Nanobody variants against a bacterial DUF4442 protein

Let's begin with a leucine. It sits on a loop of our target, a bacterial DUF4442 domain-containing protein, beside strands that carry a mix of aromatic, aliphatic and polar side chains. We will follow a ranked series of nanobody variants against this surface. Every complex here is a computed model, and every outcome is a prediction rather than a measurement.

Here is the target: MNKTQWGTTLKLWAFAWWKIPLIAWVSPKLLFLDNQRAVIKIALPRRTKNHLHSMYFGALCVGADITGGIHMMHFLSAQLGKVSFAFKDFSAEFIRRPEADVYFTCEDGPLIEATLKNAALSKERENVLVNIIATTPSLSALDPVARFTLTLSVKYK

And here is the starting nanobody: QVQLVESGGGVVQPGRSLRLSCAASGFTFSTSMMGWYRQAPGKQRELVASIWIVVDIINYADSVKGRFTISRDNSKNTMYLQMNSLKPEDTAVYYCAKLQITRGKLVKYWGQGTQVTVSS

In silico complex, binder last:
């Protein structure tokens, strides 16, 4: 993890501590972020474990939430205060017990960017459905442990 | 278009070594998830080793752990598999793969494969 990724991770933690303490408790780490892909890691210490030694499904949902959200914030940059955004809906498919650190990947950056451009031009509420995949690469390659679809809803103020 | 070209296969005696190469083109190599798979006659294709290049995470199948080493050279868009202490059970066609998540689904792109035969 380079200095830029650490700096963005610290900003994520500062935001979470101030606004959403549950995110701070889960301790997400930003590993990669560009126009195409966002990758978030959530470790599997006791505070994220369930009674079956796997990541609690609530922590998985937090991971998916943050991954979609930070990818959208990537494109907003200095315009973050000019935009209202929220998740309109959220669905999850749990495939396999996540028995190691979980990595959340969003590869819908171009779709998010196009939606934000449309919202800026239309000044109307625009929605984008994004896919988030959770994996445990230390145990398997990219075989998913969970799949999420999130609808990000955005409107310029 | 994704293109993957394997090389370095051959026939070797047990206990010897081989180094496989996979030359990649048509995509951004330095941020990809790549892997080596193998398929023995009459068996299904199985993962041997994988590398998620952007986060530098490597995984090995239990059967090759300690004997095989996956690596890459981003400047040459090339992935390698160093196979040491080869056993007859390692005889298979070895495939280079690119793994990609597209619209929530895992998609695998395959090379043509290279034969590795370990026999006395």
């Amino acid at each position: 993890m380079n200095k830029t990724q650490w700096g963005t991770t610290l900003k994520l933690w500062a935001f979470a501590w101030w606004k959403i303490p549950l995110i701070a408790w889960v301790s997400p780490k930003l590993l990669f972020l560009d126009n195409q892909r966002a990758v978030i890691k959530i470790a599997l210490p006791r505070r994220t474990k369930n009674h079956l030694h796997s990541m609690y499904f609530g922590a998985l949902c937090v991971g998916a939430d943050i991954t979609g959200g930070i990818h959208m914030m990537h494109f907003l940059s200095a315009q973050l205060g000019k935009v209202s955004f929220a998740f309109k809906d959220f669905s999850a498919e749990f495939i396999r017990r996540p028995e190691a650190d979980v990595y959340f990947t969003c590869e819908d950056g171009p779709l998010i960017e196009a939606t934000l451009k449309n919202a800026a031009l239309s000044k109307e509420r625009e929605n984008v459905l994004v896919n988030i995949i959770a994996t445990t690469p230390s145990l398997s390659a990219l075989d998913p442990v969970a799949r999420f679809t999130l609808t990000l809803s955005v409107k310029y103020k | 278009q994704v293109q993957l070209v394997e090389s370095g296969g051959g026939v070797v005696q047990p206990g010897r070594s081989l180094r496989l190469s996979c030359a990649a083109s048509g995509f951004t190599f330095s941020t990809s998830m790549m892997g080596w798979y193998r398929q023995a006659p009459g068996k299904q294709r199985e993962l041997v080793a994988s590398i998620w290049i952007v986060v530098d995470i490597i995984n090995y199948a239990d059967s090759v752990k300690g004997r095989f080493t996956i690596s890459r050279d981003n400047s040459k868009n090339t992935m390698y598999l160093q196979m040491n202490s080869l056993k007859p059970e390692d005889t298979a066609v070895y495939y280079c793969a690119k793994l990609q998540i597209t619209r929530g689904k895992l998609v695998k792109y395959w090379g043509q494969g290279t034969q590795v035969t370990v026999s006395s």

Residues are numbered sequentially along each chain, with no antibody scheme. Our leucine is target Leu142, and at the start the binder's Met33, Trp52, Leu99 and Leu106 gather around it. Each step changes the best design so far, which we call the reference, and is judged against it.

Step 1. We change Lys105 to Gly in the binder's CDR3, and the modelled interaction gets weaker. The lysine has no consistent partner on the target, yet without it the binder cannot be placed reliably. The contacts don't explain this one.

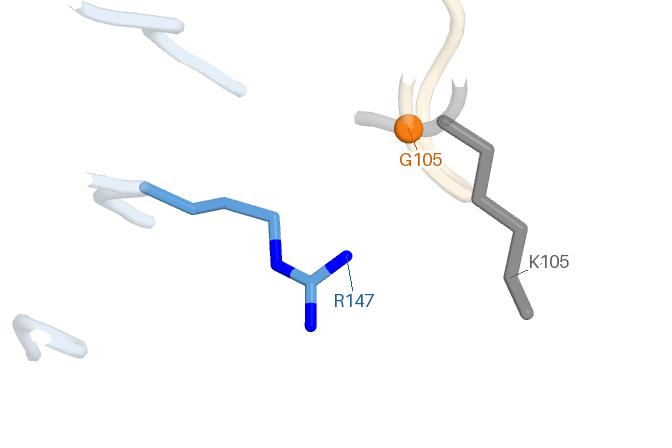
Binder Lys105 to Gly near target Arg147, with the old side chain in gray, the new in orange and target residues in blue. Throughout, dashed lines are the polar contacts of just the one model drawn; the text follows the consensus of the predictions, so the two can differ.

Step 2. Next door, changing Gly104 to Glu weakens the modelled interaction. The glycine's backbone hydrogen-bonds to target Arg147, while the variant has no dependable binding position. Glycine allows backbone shapes that other residues resist, and this loop may need one.

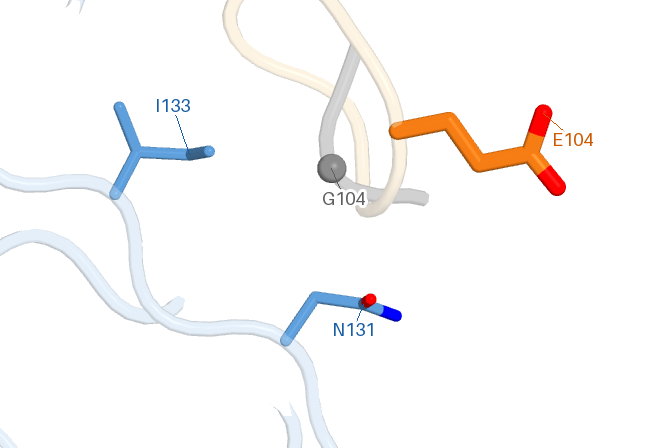
Binder Gly104 to Glu, laid onto the reference's pose, with target Asn131 and Ile133.

Step 3. Now we change Thr31 to Met in CDR1, Val55 to Trp in CDR2 and Ile101 to Pro in CDR3. The modelled interaction gets much weaker. In the reference, Thr31 meets target Phe32 and Arg37, Val55 rests on target Leu31, and Ile101 on target Ile133. The variant's placement is uncertain, and we cannot blame any one change.

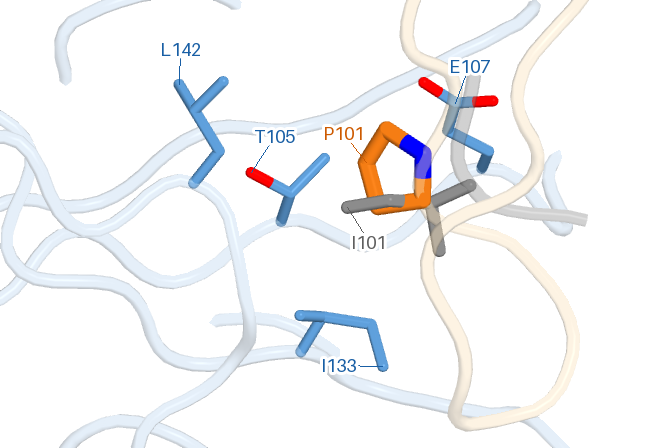
Binder Ile101 to Pro, with target Thr105, Glu107, Ile133 and Leu142.

Step 4. With Met33 to His in CDR1, the modelled interaction stays about the same. Methionine lies against target Ala141 and Leu142. Histidine keeps only the leucine, which binder Trp52 no longer touches. The position seems to have some latitude, but the reference keeps methionine.

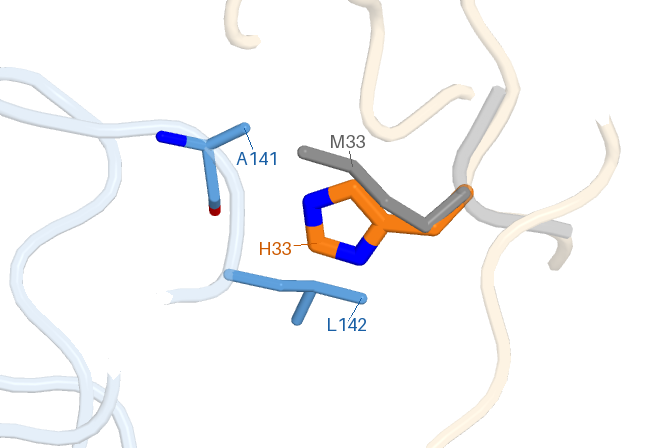
Binder Met33 to His beside target Ala141 and Leu142.

Step 5. Changing Arg103 to Phe in CDR3 makes the modelled interaction weaker. The arginine only grazes target Asn131, but with phenylalanine no convincing complex emerges. Perhaps a rigid, nonpolar ring suits this spot less well than a flexible, charged chain.

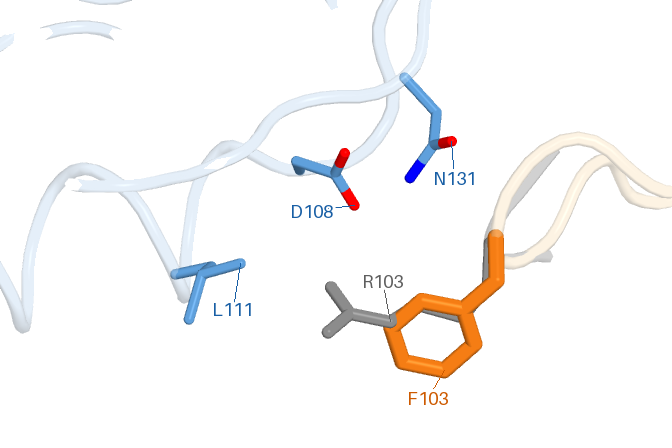
Binder Arg103 to Phe, with target Asp108, Leu111 and Asn131.

Step 6. We change the binder's Gly104 to Phe, and the modelled interaction becomes much weaker. A complex with a backbone hydrogen bond to target Arg147 gives way to one too uncertain to read. Both an acid and an aromatic have now lost ground here, which suggests that glycine's small size or flexibility matters.

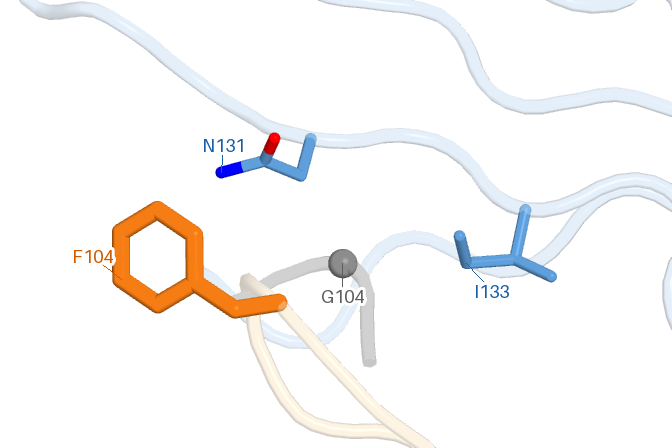
Binder Gly104 to Phe near target Asn131 and Ile133.

Step 7. In CDR2 we change Ile57 to Val, and the modelled interaction gets stronger. Valine keeps isoleucine's contacts with target Tyr103 and Pro137 and adds target Ser138, which binder Asn59 now reaches too. One carbon fewer may let this stretch settle closer to the target loop. This variant becomes the reference.

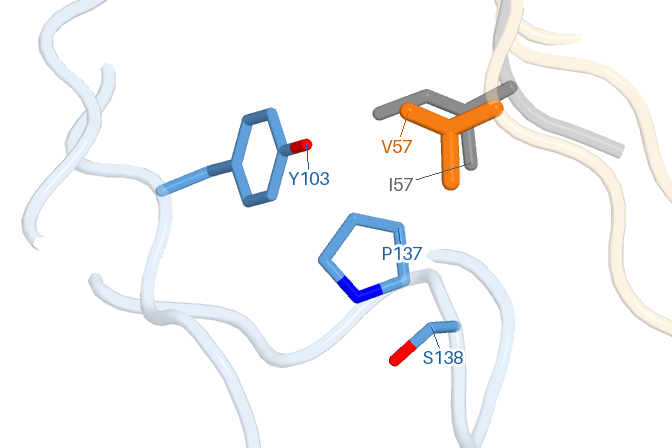
Binder Ile57 to Val, with target Tyr103, Pro137 and Ser138.

Step 8. On this background we repeat Lys105 to Gly, and the modelled interaction is essentially unchanged. Neither residue holds a lasting contact. Around it, binder Ile101 gains target Thr105 and Glu107, and binder Arg103 gains target Asp108, while binder Gly104 loses its hydrogen bond to target Arg147. These shifts may cancel out, and the reference keeps lysine.

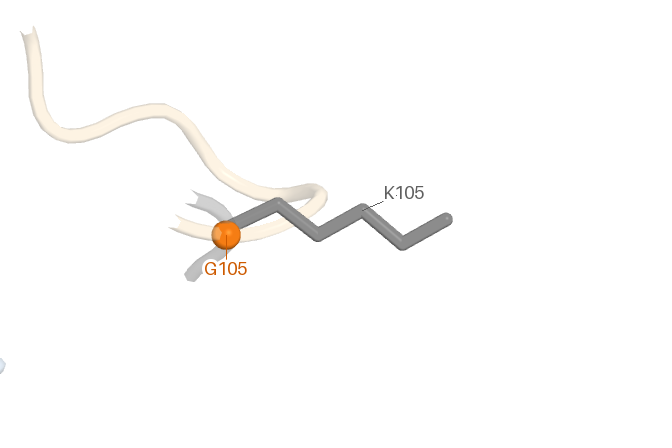
Binder Lys105 to Gly, with no target residue close enough to draw.

Step 9. We combine Val54 to Leu and Asn59 to Tyr in CDR2 with Lys105 to Gly in CDR3, and the modelled interaction strengthens. Leucine sits on target Phe32, as valine did. Tyrosine keeps asparagine's contacts with target Ser138 and Leu139 and extends to Ser140. Gly105 has no regular partner, while binder Ile101 again gains target Thr105 and binder Gly104 again loses its hydrogen bond. The broad ring may cover the loop better, but we cannot divide the credit. All three changes go into the reference.

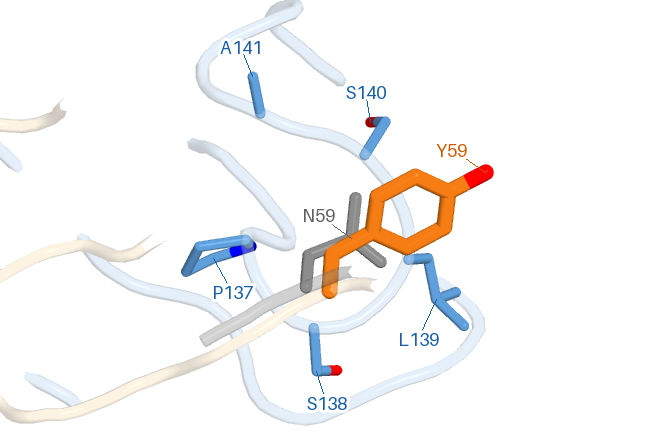
Binder Asn59 to Tyr along the target loop from Pro137 to Ala141.

Step 10. Changing Ser50 to Asp in CDR2 gives a weaker modelled interaction. Serine brushes target Ala141, and aspartate brushes both Ala141 and Leu142. The likely cost is a negative charge beside nonpolar side chains, with nothing to pair with.

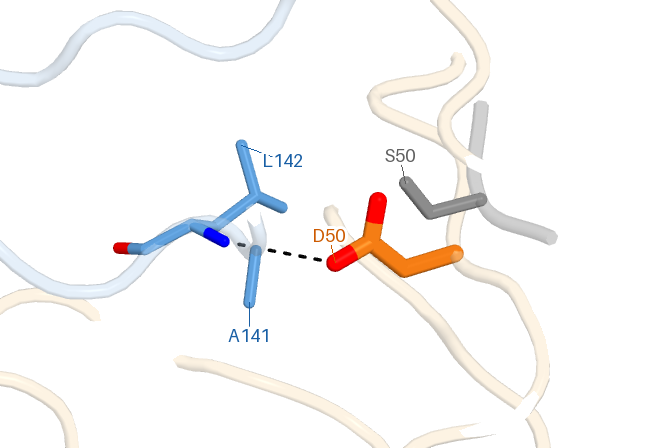
Binder Ser50 to Asp beside target Ala141 and Leu142.

Step 11. In CDR3 we change Leu99 to Ala, and the modelled interaction gets much stronger. Alanine still touches target Leu142, but notice what happens around it. The binder's framework joins in, with Tyr37 on target Leu142 and Leu47 on target Ser140, and binder Thr31 shifts its packing from target Phe32 to Arg37. Meanwhile binder Met33 lets go of Leu142, and binder Tyr59 of Ser140. The smaller side chain seems to make room for the target loop to reach the framework. We carry Ala99 forward.

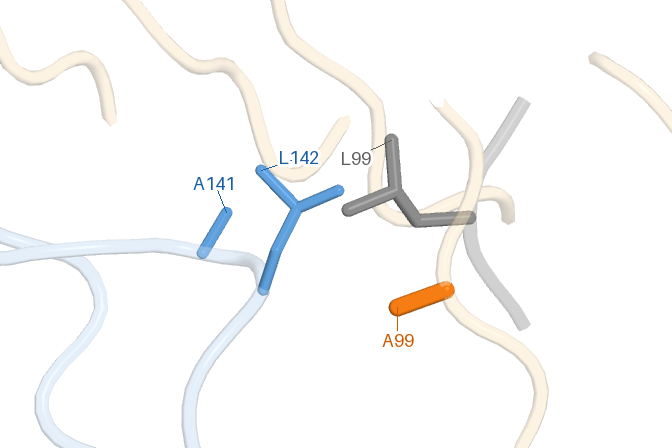
Binder Leu99 to Ala, with target Ala141 and Leu142.

Step 12. With Gly105 to Ala in CDR3, the modelled interaction holds about level. Glycine lightly touches target Ile133 and Arg147, and alanine only Ile133. Binder Gly104 regains its backbone hydrogen bond to Arg147, while binder Arg103 loses its hydrogen bonds to target Leu129 and Arg147. It looks like a roughly even trade, and glycine stays.

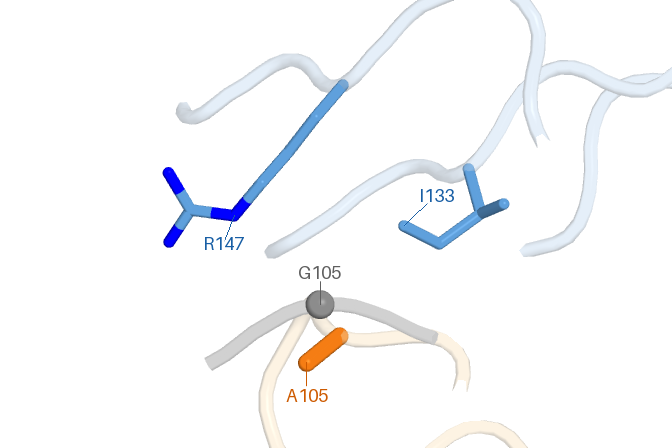
Binder Gly105 to Ala near target Ile133 and Arg147.

Step 13. Within CDR2 we change Ser50 to Lys, Ile58 to Thr and Tyr59 to Asp, and the modelled interaction weakens sharply. In the reference, Ser50 now hydrogen-bonds to the backbone of target Ala141, Ile58 skims target Pro137 and Ser138, and Tyr59 covers target Ser138 and Leu139. The variant cannot be positioned with any certainty. New charges against this uncharged stretch are a plausible cause, though no change is tested alone.

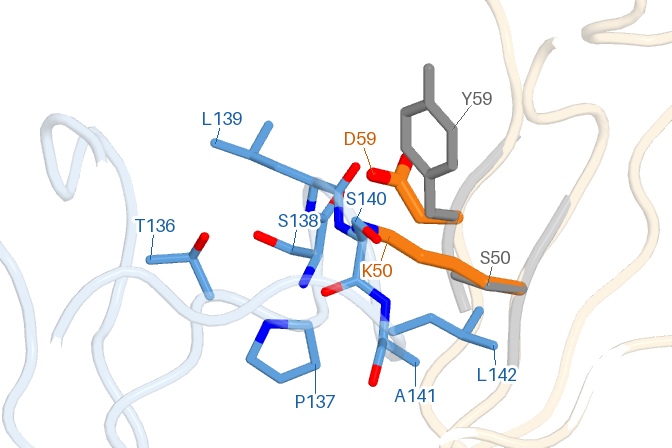
Binder Ser50 to Lys and Tyr59 to Asp, laid onto the reference's pose, with target residues Thr136 through Leu142.

Step 14. When we change the binder's Ala99 to Met, the modelled interaction gets weaker. Methionine lies against target Ala141 instead of Leu142. Binder Met33 and Ile101 pick up Leu142, and binder Thr31 returns from target Arg37 to Phe32, but the framework contacts of Tyr37 and Leu47 disappear. This reverses much of step 11, supporting the idea that bulk here holds the loop away from the framework.

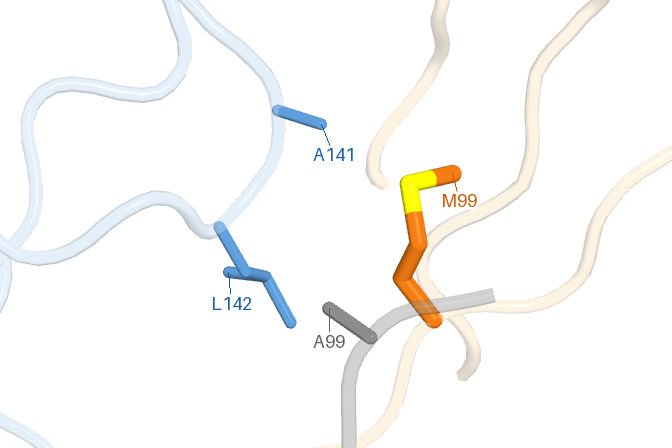
Binder Ala99 to Met beside target Ala141 and Leu142.

Step 15. Together, Ser50 to Trp and Tyr59 to Trp in CDR2 and Arg103 to Leu in CDR3 make the modelled interaction far weaker. In the reference, Ser50 and Tyr59 hold the target loop. Arg103 forms a salt bridge with target Asp108, hydrogen-bonds to the backbone of target Leu129, and bonds to target Arg147 through its own backbone. The variant yields no trustworthy arrangement. Leucine cannot make that salt bridge, and the tryptophans may crowd the loop, so either could contribute.

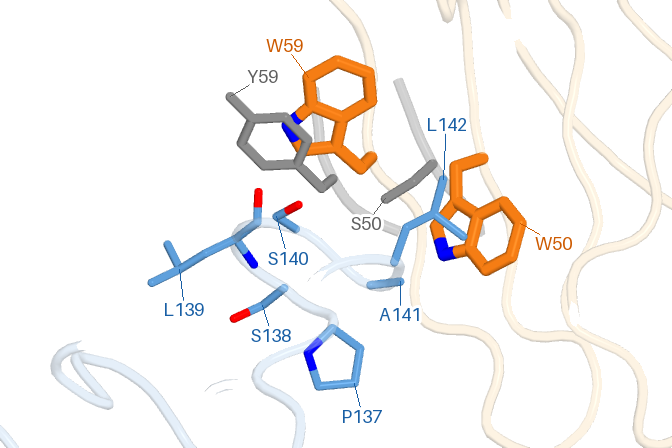
Binder Ser50 to Trp and Tyr59 to Trp, with target residues Pro137 through Leu142.

Step 16. We change Met33 to Phe in CDR1, Tyr59 to Leu in CDR2 and Arg103 to Lys in CDR3, and the modelled interaction gets much weaker. Phenylalanine keeps target Ala141 and adds Leu142, which binder Leu106 also gains, and Leu59 extends its reach from target Ser138 and Leu139 to Ser140 and Ala141. Lysine keeps the salt bridge but loses arginine's hydrogen bonds. The framework contacts of Tyr37 and Leu47 go too, as does binder Thr31's packing against target Arg37. The added contacts apparently fail to repay these losses, though we cannot single out a change.

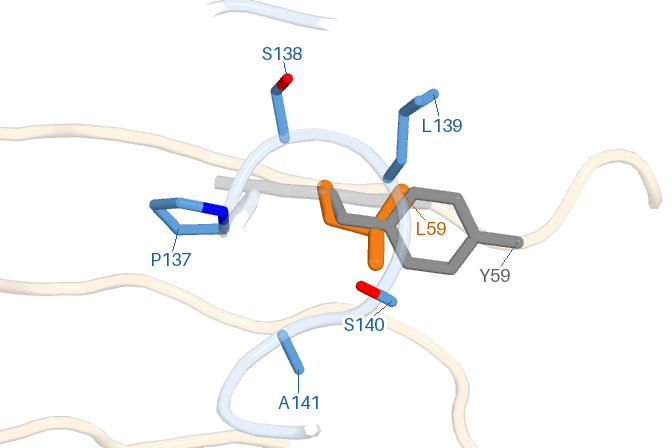
Binder Tyr59 to Leu along the target loop from Pro137 to Ala141.

The best design overall is the reference from step 11, which carries Val54 to Leu, Ile57 to Val, Asn59 to Tyr, Leu99 to Ala and Lys105 to Gly. Its modelled interaction is much stronger than the starting design's, and its interface is predicted with confidence.

Here is its sequence: QVQLVESGGGVVQPGRSLRLSCAASGFTFSTSMMGWYRQAPGKQRELVASIWILVDVIYYADSVKGRFTISRDNSKNTMYLQMNSLKPEDTAVYYCAKAQITRGGLVKYWGQGTQVTVSS

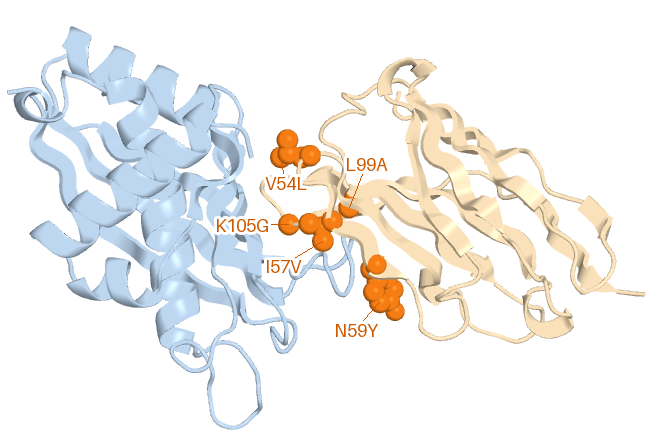
The whole final complex, with the target in pale blue, the binder in pale orange and side chains that differ from the start as orange spheres.

So what does this target want? The predictions favor, above all, room for the loop bearing target Leu142. That means a small residue, alanine, at binder position 99, with framework Tyr37 and Leu47 against the loop. They favor a small, neutral serine at binder position 50, bonded to the backbone of target Ala141. In the best model, binder Lys108 also touches Leu142 and pairs with target Asp143.

Across CDR2, the predictions favor nonpolar and aromatic packing. Binder Trp52 and a compact Val57 sit on target Tyr103 and Pro137, and binder Val55 on target Leu31 and Tyr103. Binder Leu54 meets target Phe32 and binder Tyr59 covers target Ser138 and Leu139, although these two are supported only as part of a combination. In CDR3, the favored design has Ile101 on target Ile133, glycine at position 104, and an arginine at position 103 that offers both a charge to target Asp108 and hydrogen bonds nearby.

On the binder, the predictions argue against bulk at position 99, an acid at 50, phenylalanine at 103 and replacing Gly104. More tentatively, they also disfavor combinations that put charges or tryptophans at positions 50 and 59, facing the target loop.